# Varying an antibody Fv against a clostridial C_GCAxxG_C_C family protein

The starting design was an antibody Fv of 221 residues, modelled against a C_GCAxxG_C_C family protein from Clostridia. Every structure and binding verdict here came from computation, with nothing measured at the bench. Residues are numbered sequentially along each chain, rather than by an antibody scheme.

Target sequence: MGKHEETQEKALNYFNSGYNCCESVVLAVCDQLGVDKELPLKIATPFGSGMSRNGSNCGALNAAFICMGMVKGRKTNEDSRDDSYLPADKVFGKFKEKYGTSCCYDITGINLRDPEEVAKKKDWMHNELCGPLVKQVTQWVMEEINKK

Starting design: VH: EVQLQQSGPELVQPGASVKISCKTSGYSIDILLMHWVKQSHGKSLEWIGGIQILRERASYKQSFKDKATLTVDKSSSTAYMELNSLTSEDSAVYYCATNGFAYWGQGTLVTVSA VL: DILLTQSPAILSVSPGERVSFSCRASQSIIEFLHWFQQRINGSPRLLIEYADTLVSGIPSRFSGSGSGTDFTLTINSVESEDIADYYCQQVYSSSPTFGSGTKLEIK

Predicted complex (target, then binder):
């Protein structure tokens, strides 16, 4: 529990500094793994905001899948998919169990393409929903990455 | 810290309806999906259903689809379960639970008697 | 529905003893198994989530293990306050189910 707290706080710090939820988790995990962040950050960008503000799959959960790919993804089509599928599915399952959905709009109740709704609710969504989600998903990712 | 406060015990007649409340400590990531659970005297726990608070979307165990109705009043941060057409088989303690099943209400005893 | 079989129905032990509770699932639920304690007249209290993760605030004498179909809750050294019913719960499917419970008695 406490040994992943530093990475969780890094992810929240990235999120508070203007990165989206997907980028924030990916950056924090990259820092912890000591890997170059440039390409992972670029890959992560459009998966934030419920996938480019569609209110679709949660950006933090998308980041978990990107991170599992970076660590456990296949090197060729002859390697097993399960090396990344199994740990990714555990994070997905925990997310669904805790929140009942993987969908950003279902979680927040906020239409990210409505400027008035966003302006009214963005601070609340950031501080009370998405920030804590970024931290929680980062924890689950680090737990799976550190497993043998 | 999440606290779930349920309404008090109910003594009701067969055939009546009852509505149980579960008041939350406000909105947070810990209170996105509210579960309801039945426990008959001396028996195990039985999941009734759950409701996604912000979308007000409920799902039910099949055996409870015609018995229970889950709703939410977002302005008062209160979840509700209504049980209809009560029989003695509905006499039980009913719990609300959230954040997975990490936080539980204190339970509401429903007694159905003639 | 995923059936959870808890055994035995009753455990009777002396203070300080190590005790283990068994829960078997009718199909693999990977690690999606929770353990609860329920004292008389109390609400269920989550002890272990996801098979082996000790919940914050729960004494370290409690531990969980297992994956797939066979799961174990262990109390390393039983204390009198541990008198309760213990339930396992699967959260793998969209319709969670509970085991029938094991009652812990202290001799």

The Fv sat on a mostly helical surface. VH CDR-H1 lay against a hydrophobic patch formed by target Y99, L129, P132 and L133, while VH R55 and R57 in CDR-H2 formed salt bridges with target D106. VL covered a charged helix, with VL E31 pairing with target K90, K94 and the more distant K147, and VL E49 with target K98.

Each mutant was built on the current lead, the best design up to that point, and compared with it.

## 1. VH Q52L

VH Q52, in CDR-H2, hydrogen-bonded to the backbone of target G100 and rested against T101. With leucine in its place, the binder was predicted to hold the target more tightly, and this mutant became the current lead.

Leucine packed on both target residues, while VH I29 lost a backbone hydrogen bond to target E128. Nonpolar contact with this loop apparently outweighed the polar bonds given up.

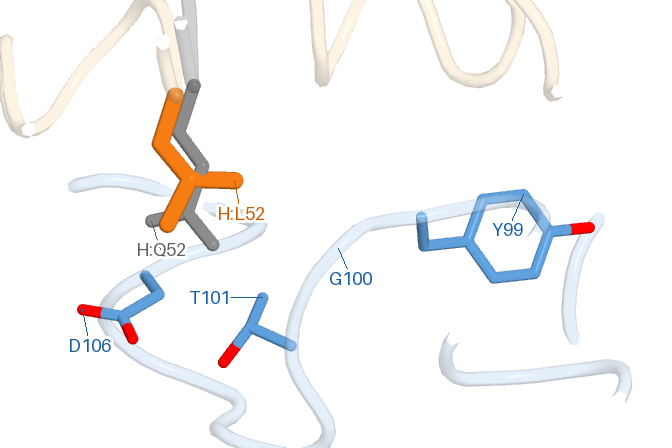
VH Q52L beside target Y99, G100, T101 and D106, with the old side chain in gray, the new one in orange and target residues in blue. These views use one predicted model apiece and draw its polar contacts as dashes; a bond that most other predictions lack is treated as absent in the text.

## 2. VH I29Y

VH I29, in CDR-H1, nestled among target Y99, L129, P132 and L133. Against the current lead, the tyrosine mutant ranked lower for predicted binding.

Of that patch, tyrosine kept only P132, and the VL salt bridges to target K94 and K98 disappeared. The ring was probably too bulky for the site and shifted the whole Fv.

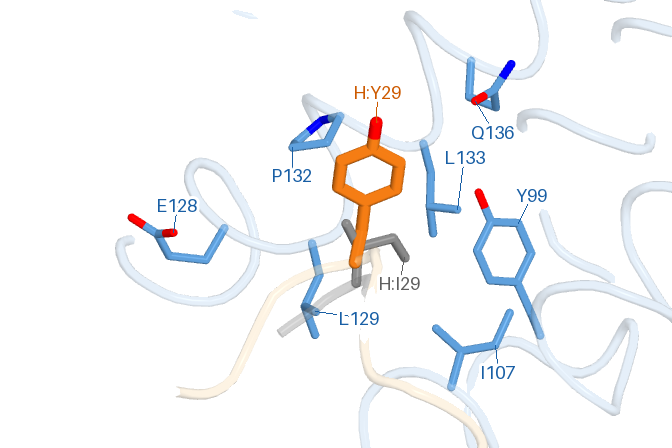
VH I29Y with target Y99, L129, P132 and L133.

## 3. VH S28A

VH S28 only grazed target L129. Replacing it with alanine destabilized the modelled complex.

Alanine brushed target W124, E128 and L129, and nearby VH L32 moved from target Y99 to L129. These shifts offered no clear explanation, though the serine hydroxyl may have helped shape the loop.

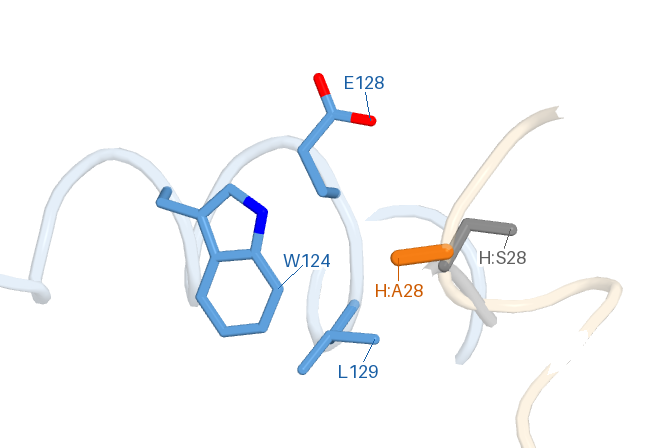
VH S28A near target W124, E128 and L129.

## 4. VH Y27P

VH Y27, in CDR-H1, hydrogen-bonded to the backbone of target I107 and packed against W124 and L129. With proline there, the binder was expected to bind about as before, so the current lead stayed.

Proline made no lasting contact. However, VH L33, L54 and R55 picked up target Y99, W124 and G109 respectively, which may have offset the loss.

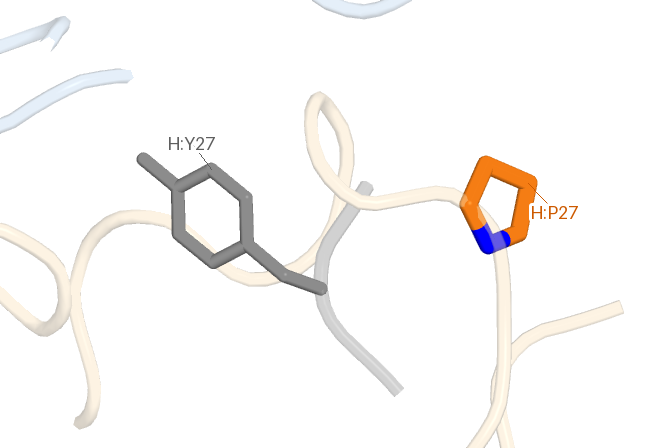
VH Y27P, with the old binder laid onto the new pose and no target residue close enough to draw.

## 5. VH L54R and VL E31D

VH L54, in CDR-H2, leaned on target T108. VL E31, in CDR-L1, bridged to target K90, K94 and K147, with the like-charged E144 close by. The double mutant placed below the current lead in predicted binding.

Arginine packed on target I107 and W124 and hydrogen-bonded to the T108 backbone, but aspartate held only K90. Its shorter reach was a plausible cause, although neither replacement was tested alone.

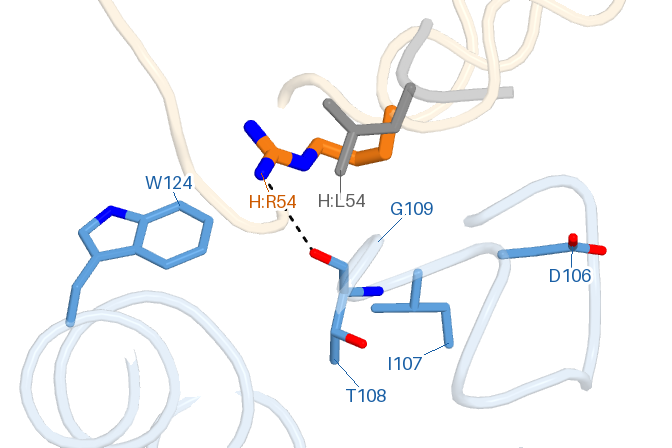
VH L54R with target D106, I107, T108, G109 and W124.

## 6. VH Y27F and VL E31D

This pair removed the hydroxyl from VH Y27, which bonded to the target I107 backbone, and again shortened VL E31 among the target lysines. The result was a less stable predicted complex.

Phenylalanine found no steady partner, aspartate again kept only target K90, and VL E49 lost target K98. Either replacement could have been responsible.

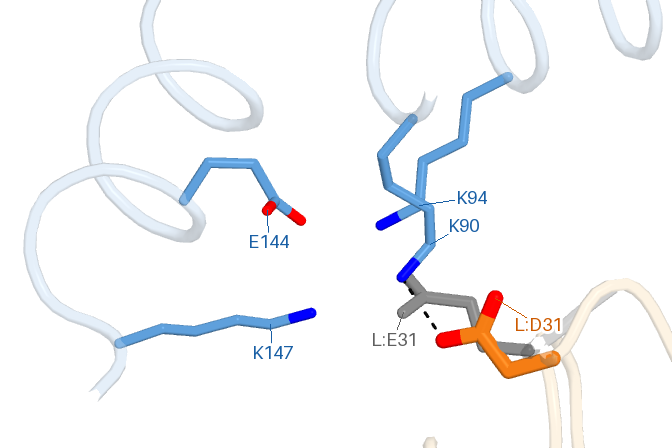
VL E31D with target K90, K94, E144 and K147.

## 7. VH L33Y and VH G100F

VH L33, in CDR-H1, packed on target G100, while VH G100, in CDR-H3, lightly touched target E97 and K98. With aromatic rings at both positions, the binder was predicted to bind more loosely.

Tyrosine kept the contact with target G100, phenylalanine packed on K98, and VH N99 gained a hydrogen bond to the K98 backbone. The contacts therefore did not explain the decline; crowding or the loss of glycine's flexibility might have contributed.

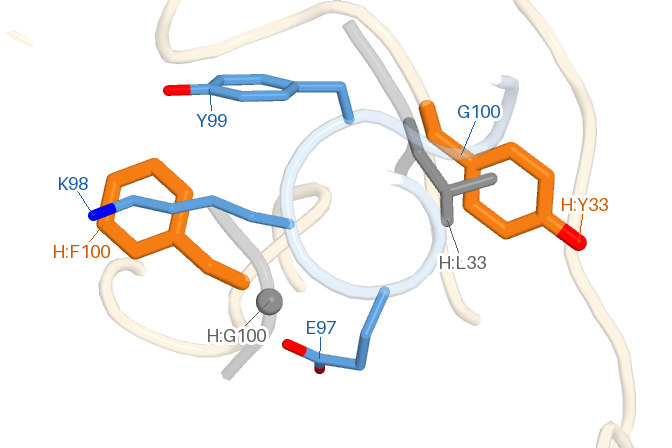
VH L33Y and VH G100F with target E97, K98, Y99 and G100.

## 8. VH G100A and VL F32V

VH G100 sat at the fringe of target E97 and K98, and VL F32, in CDR-L1, lay across target K90, G93 and K94. This mutant ranked far below the current lead for computed binding.

No reliable pose emerged, so its contacts could not be read. A glycine on a helix leaves a flat spot that a ring can cover, and valine may have been too small for target G93. The added methyl in CDR-H3 could also have been at fault.

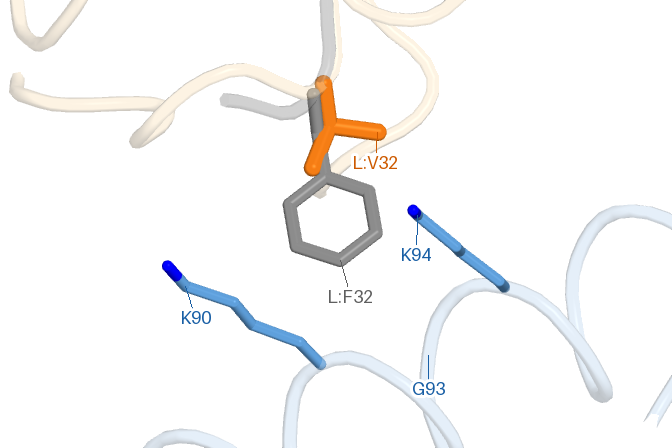
VL F32V with target K90, G93 and K94.

## 9. VH L52T

VH L52 packed against target G100 and T101. Threonine at this position destabilized the predicted complex.

The new residue had no persistent contact with the target. Taken with the glutamine comparison, this suggested that the position needed both reach and nonpolar surface.

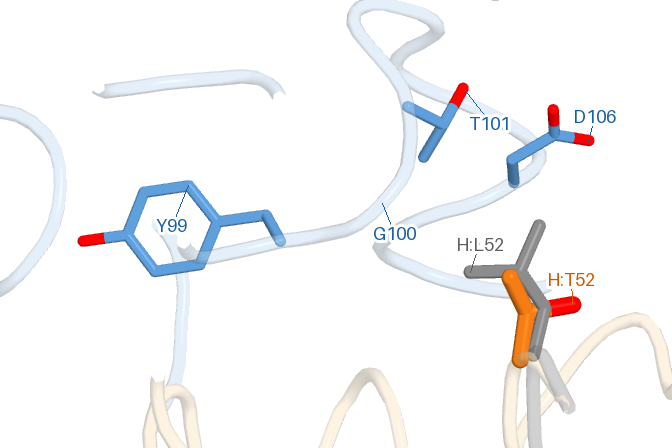
VH L52T beside target Y99, G100, T101 and D106.

## 10. VH I29V and VH M34L

VH I29 occupied the patch of target Y99, L129, P132 and L133, whereas VH M34, also in CDR-H1, had no steady target contact. Once both were replaced, the binder was predicted to bind far more tightly. This mutant became the current lead.

Valine kept the whole patch, and leucine stayed out of the interface. VH Y27 gained packing on target I107, and VH N99 hydrogen-bonded to the target K98 backbone. A smaller side chain in the patch, altered packing beneath the loop, or both may have seated CDR-H1 better.

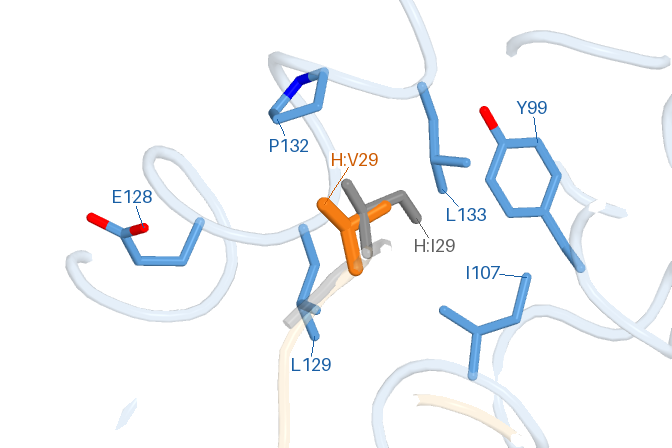
VH I29V with target Y99, I107, L129, P132 and L133.

## 11. VL T53S

VL T53, in CDR-L2, just skimmed target Q139 and E143. The serine mutant ranked about level with the current lead for predicted binding and was not kept.

Serine made no regular contact, suggesting that the threonine methyl had contributed little at this edge.

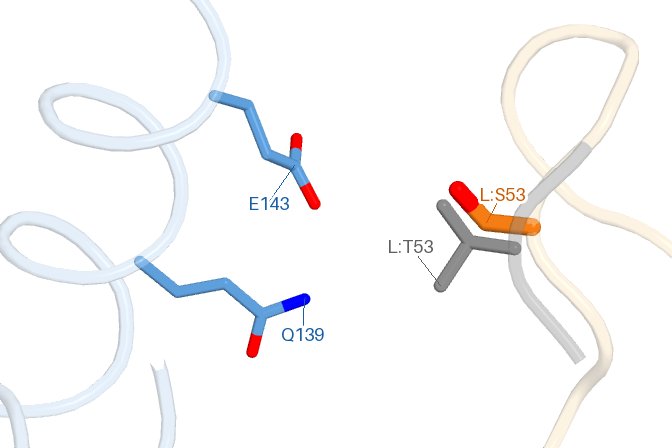
VL T53S near target Q139 and E143.

## 12. VH L32I and VL V91S

VH L32, in CDR-H1, packed on target Y99 and I107, and VL V91, in CDR-L3, on target E97. Together, the replacements greatly destabilized the modelled complex.

Isoleucine kept Y99 but lost I107, while serine still touched E97. VH Y27 also lost its packing on target I107, VL E49 its bridge to K98, and VL Y50 its bond to the K94 backbone. Changed branching in VH or reduced nonpolar surface in VL may have unsettled both chains.

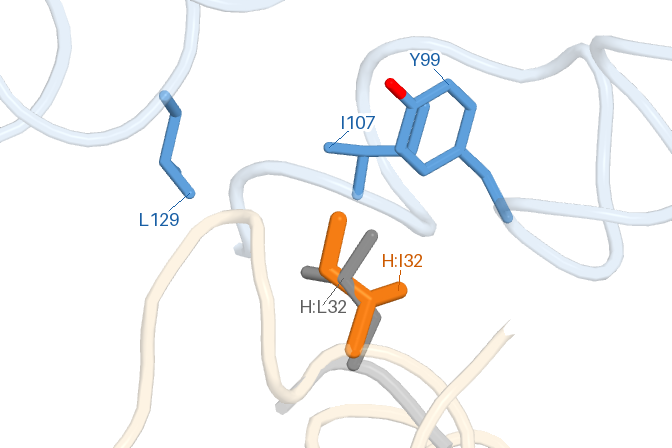
VH L32I with target Y99, I107 and L129.

## 13. VH Y27F

In the current lead, VH Y27 hydrogen-bonded to the backbone of target D106 and I107 and packed on I107 and W124. With phenylalanine as the only replacement, the binder was expected to bind more loosely.

The ring merely brushed W124, and VH L32 lost target Y99 and I107. The hydroxyl seemed to hold the ring, and with it the loop, in place in this design.

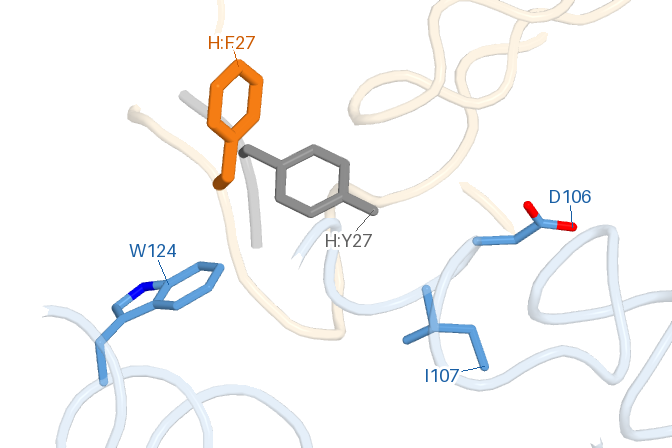
VH Y27F with target D106, I107 and W124.

## 14. VH R55I

VH R55 lay against target D106 and formed a salt bridge with it. Compared with the current lead, the isoleucine mutant ranked lower for computed binding.

Isoleucine packed on target Y105 and D106 but could not pair with the charge, and VH Y27 lost its hold on target I107 and W124. Nonpolar contact appeared to be a poor substitute beside this aspartate.

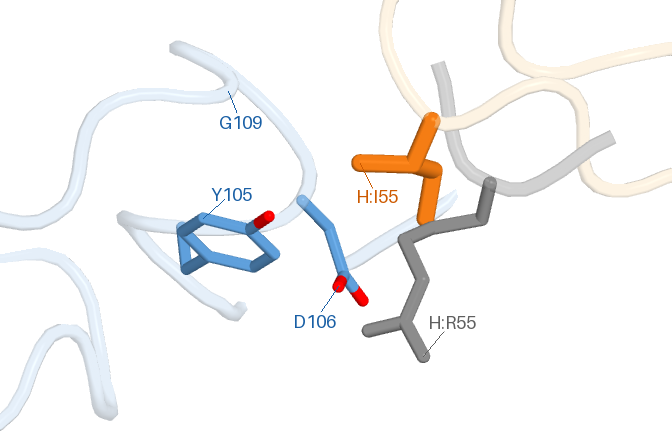
VH R55I with target Y105, D106 and G109.

## 15. VH F101M

VH F101, in CDR-H3, made only glancing contact with target E97. Methionine left the predicted stability of the complex essentially unchanged, and the current lead was retained.

The new side chain did not steadily touch the target, consistent with a position that contributed little directly.

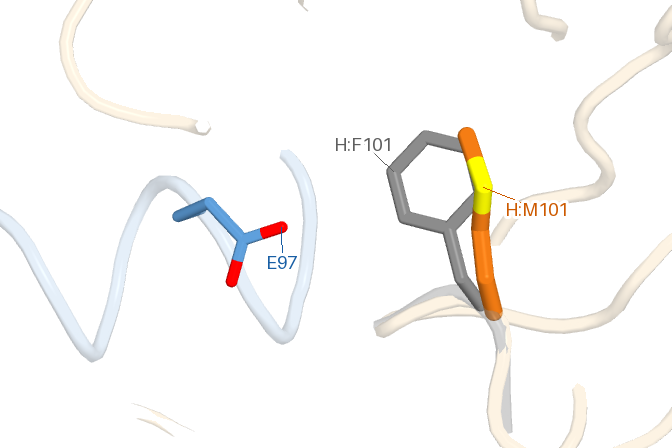
VH F101M near target E97.

## 16. VH L54S and VL E49Y

VH L54 hovered at the edge of target D106 through G109, and the framework residue VL E49 formed a salt bridge with target K98. With both replaced, the binder was predicted to grip the target more loosely.

Serine packed on target D106 and hydrogen-bonded to its backbone, while tyrosine found no lasting contact. The missing salt bridge was the likelier cause, but the pairing left that unresolved.

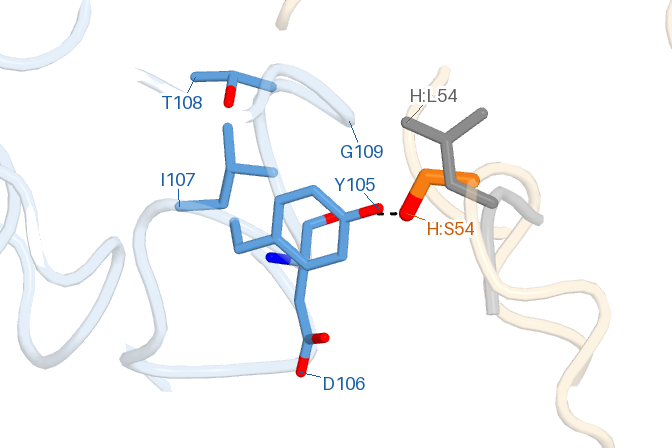
VH L54S with target Y105, D106, I107, T108 and G109.

## 17. VH Y27G

This replacement removed the VH Y27 side chain that engaged target D106, I107 and W124. The mutant ranked far below the current lead for predicted binding.

Glycine made no steady contact, VH L52 lost target D106, and VH N99 lost its bond to target K98. Proline had been tolerated here in an earlier lead, so either the tyrosine had since become more important, or glycine's flexibility added a cost that rigid proline avoided.

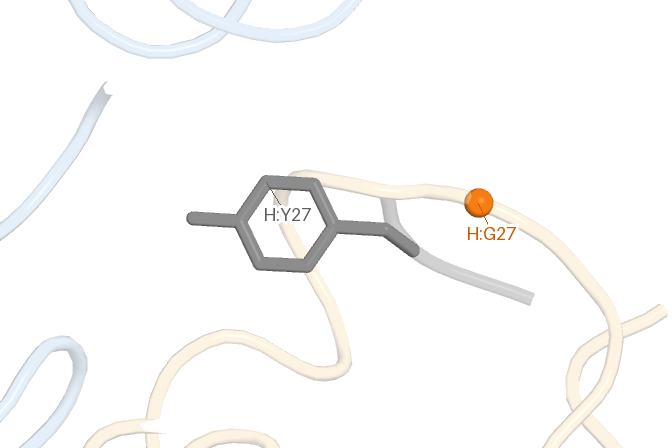
VH Y27G, with the old binder laid onto the new pose and no target residue near enough to draw.

## The final design

The best design overall was mutant 10, carrying VH Q52L, I29V and M34L with VL unchanged. Its predicted binding ranked far above that of the start, and its interface was modelled with confidence.

Final design: VH: EVQLQQSGPELVQPGASVKISCKTSGYSVDILLLHWVKQSHGKSLEWIGGILILRERASYKQSFKDKATLTVDKSSSTAYMELNSLTSEDSAVYYCATNGFAYWGQGTLVTVSA VL: DILLTQSPAILSVSPGERVSFSCRASQSIIEFLHWFQQRINGSPRLLIEYADTLVSGIPSRFSGSGSGTDFTLTINSVESEDIADYYCQQVYSSSPTFGSGTKLEIK

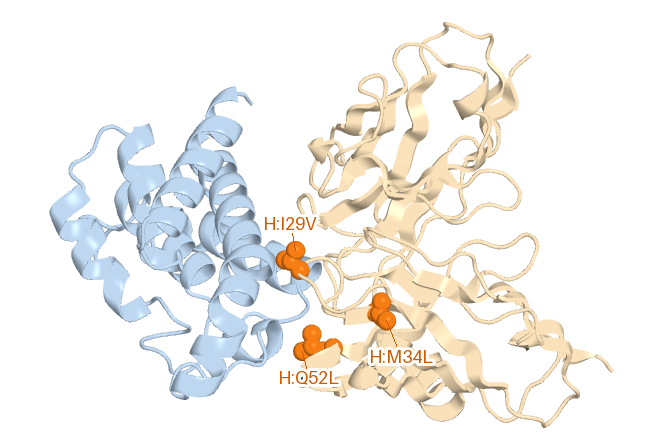
The whole final complex, with the target in pale blue, the binder in pale orange and the side chains that differ from the start as orange spheres.

## What this target wants from a binder

On VH, the predictions favored a compact aliphatic residue at position 29 for the patch of target Y99, L129, P132 and L133, with valine there and leucine at 34 succeeding as a pair. They favored leucine at 52 beside target T101, and arginine at 55, which joined VH R57 at target D106. In the final setting, they preferred tyrosine at 27 for its hydrogen bonds to the target backbone, with VH L32 packed alongside on target Y99 and I107.

On VL, they favored keeping the acidic E31 and E49 opposite the target lysines, aromatic F32 over target G93, and V91 against target E97, though all of this evidence came from double mutants. VL Y50, which bonded to target K94 and E97, was never varied.

The predictions argued against a bulky ring at VH 29, alanine at VH 28, threonine at VH 52, phenylalanine or glycine at VH 27, and giving up salt bridges. Enlarging VH G100 also looked risky, though it was never tried alone.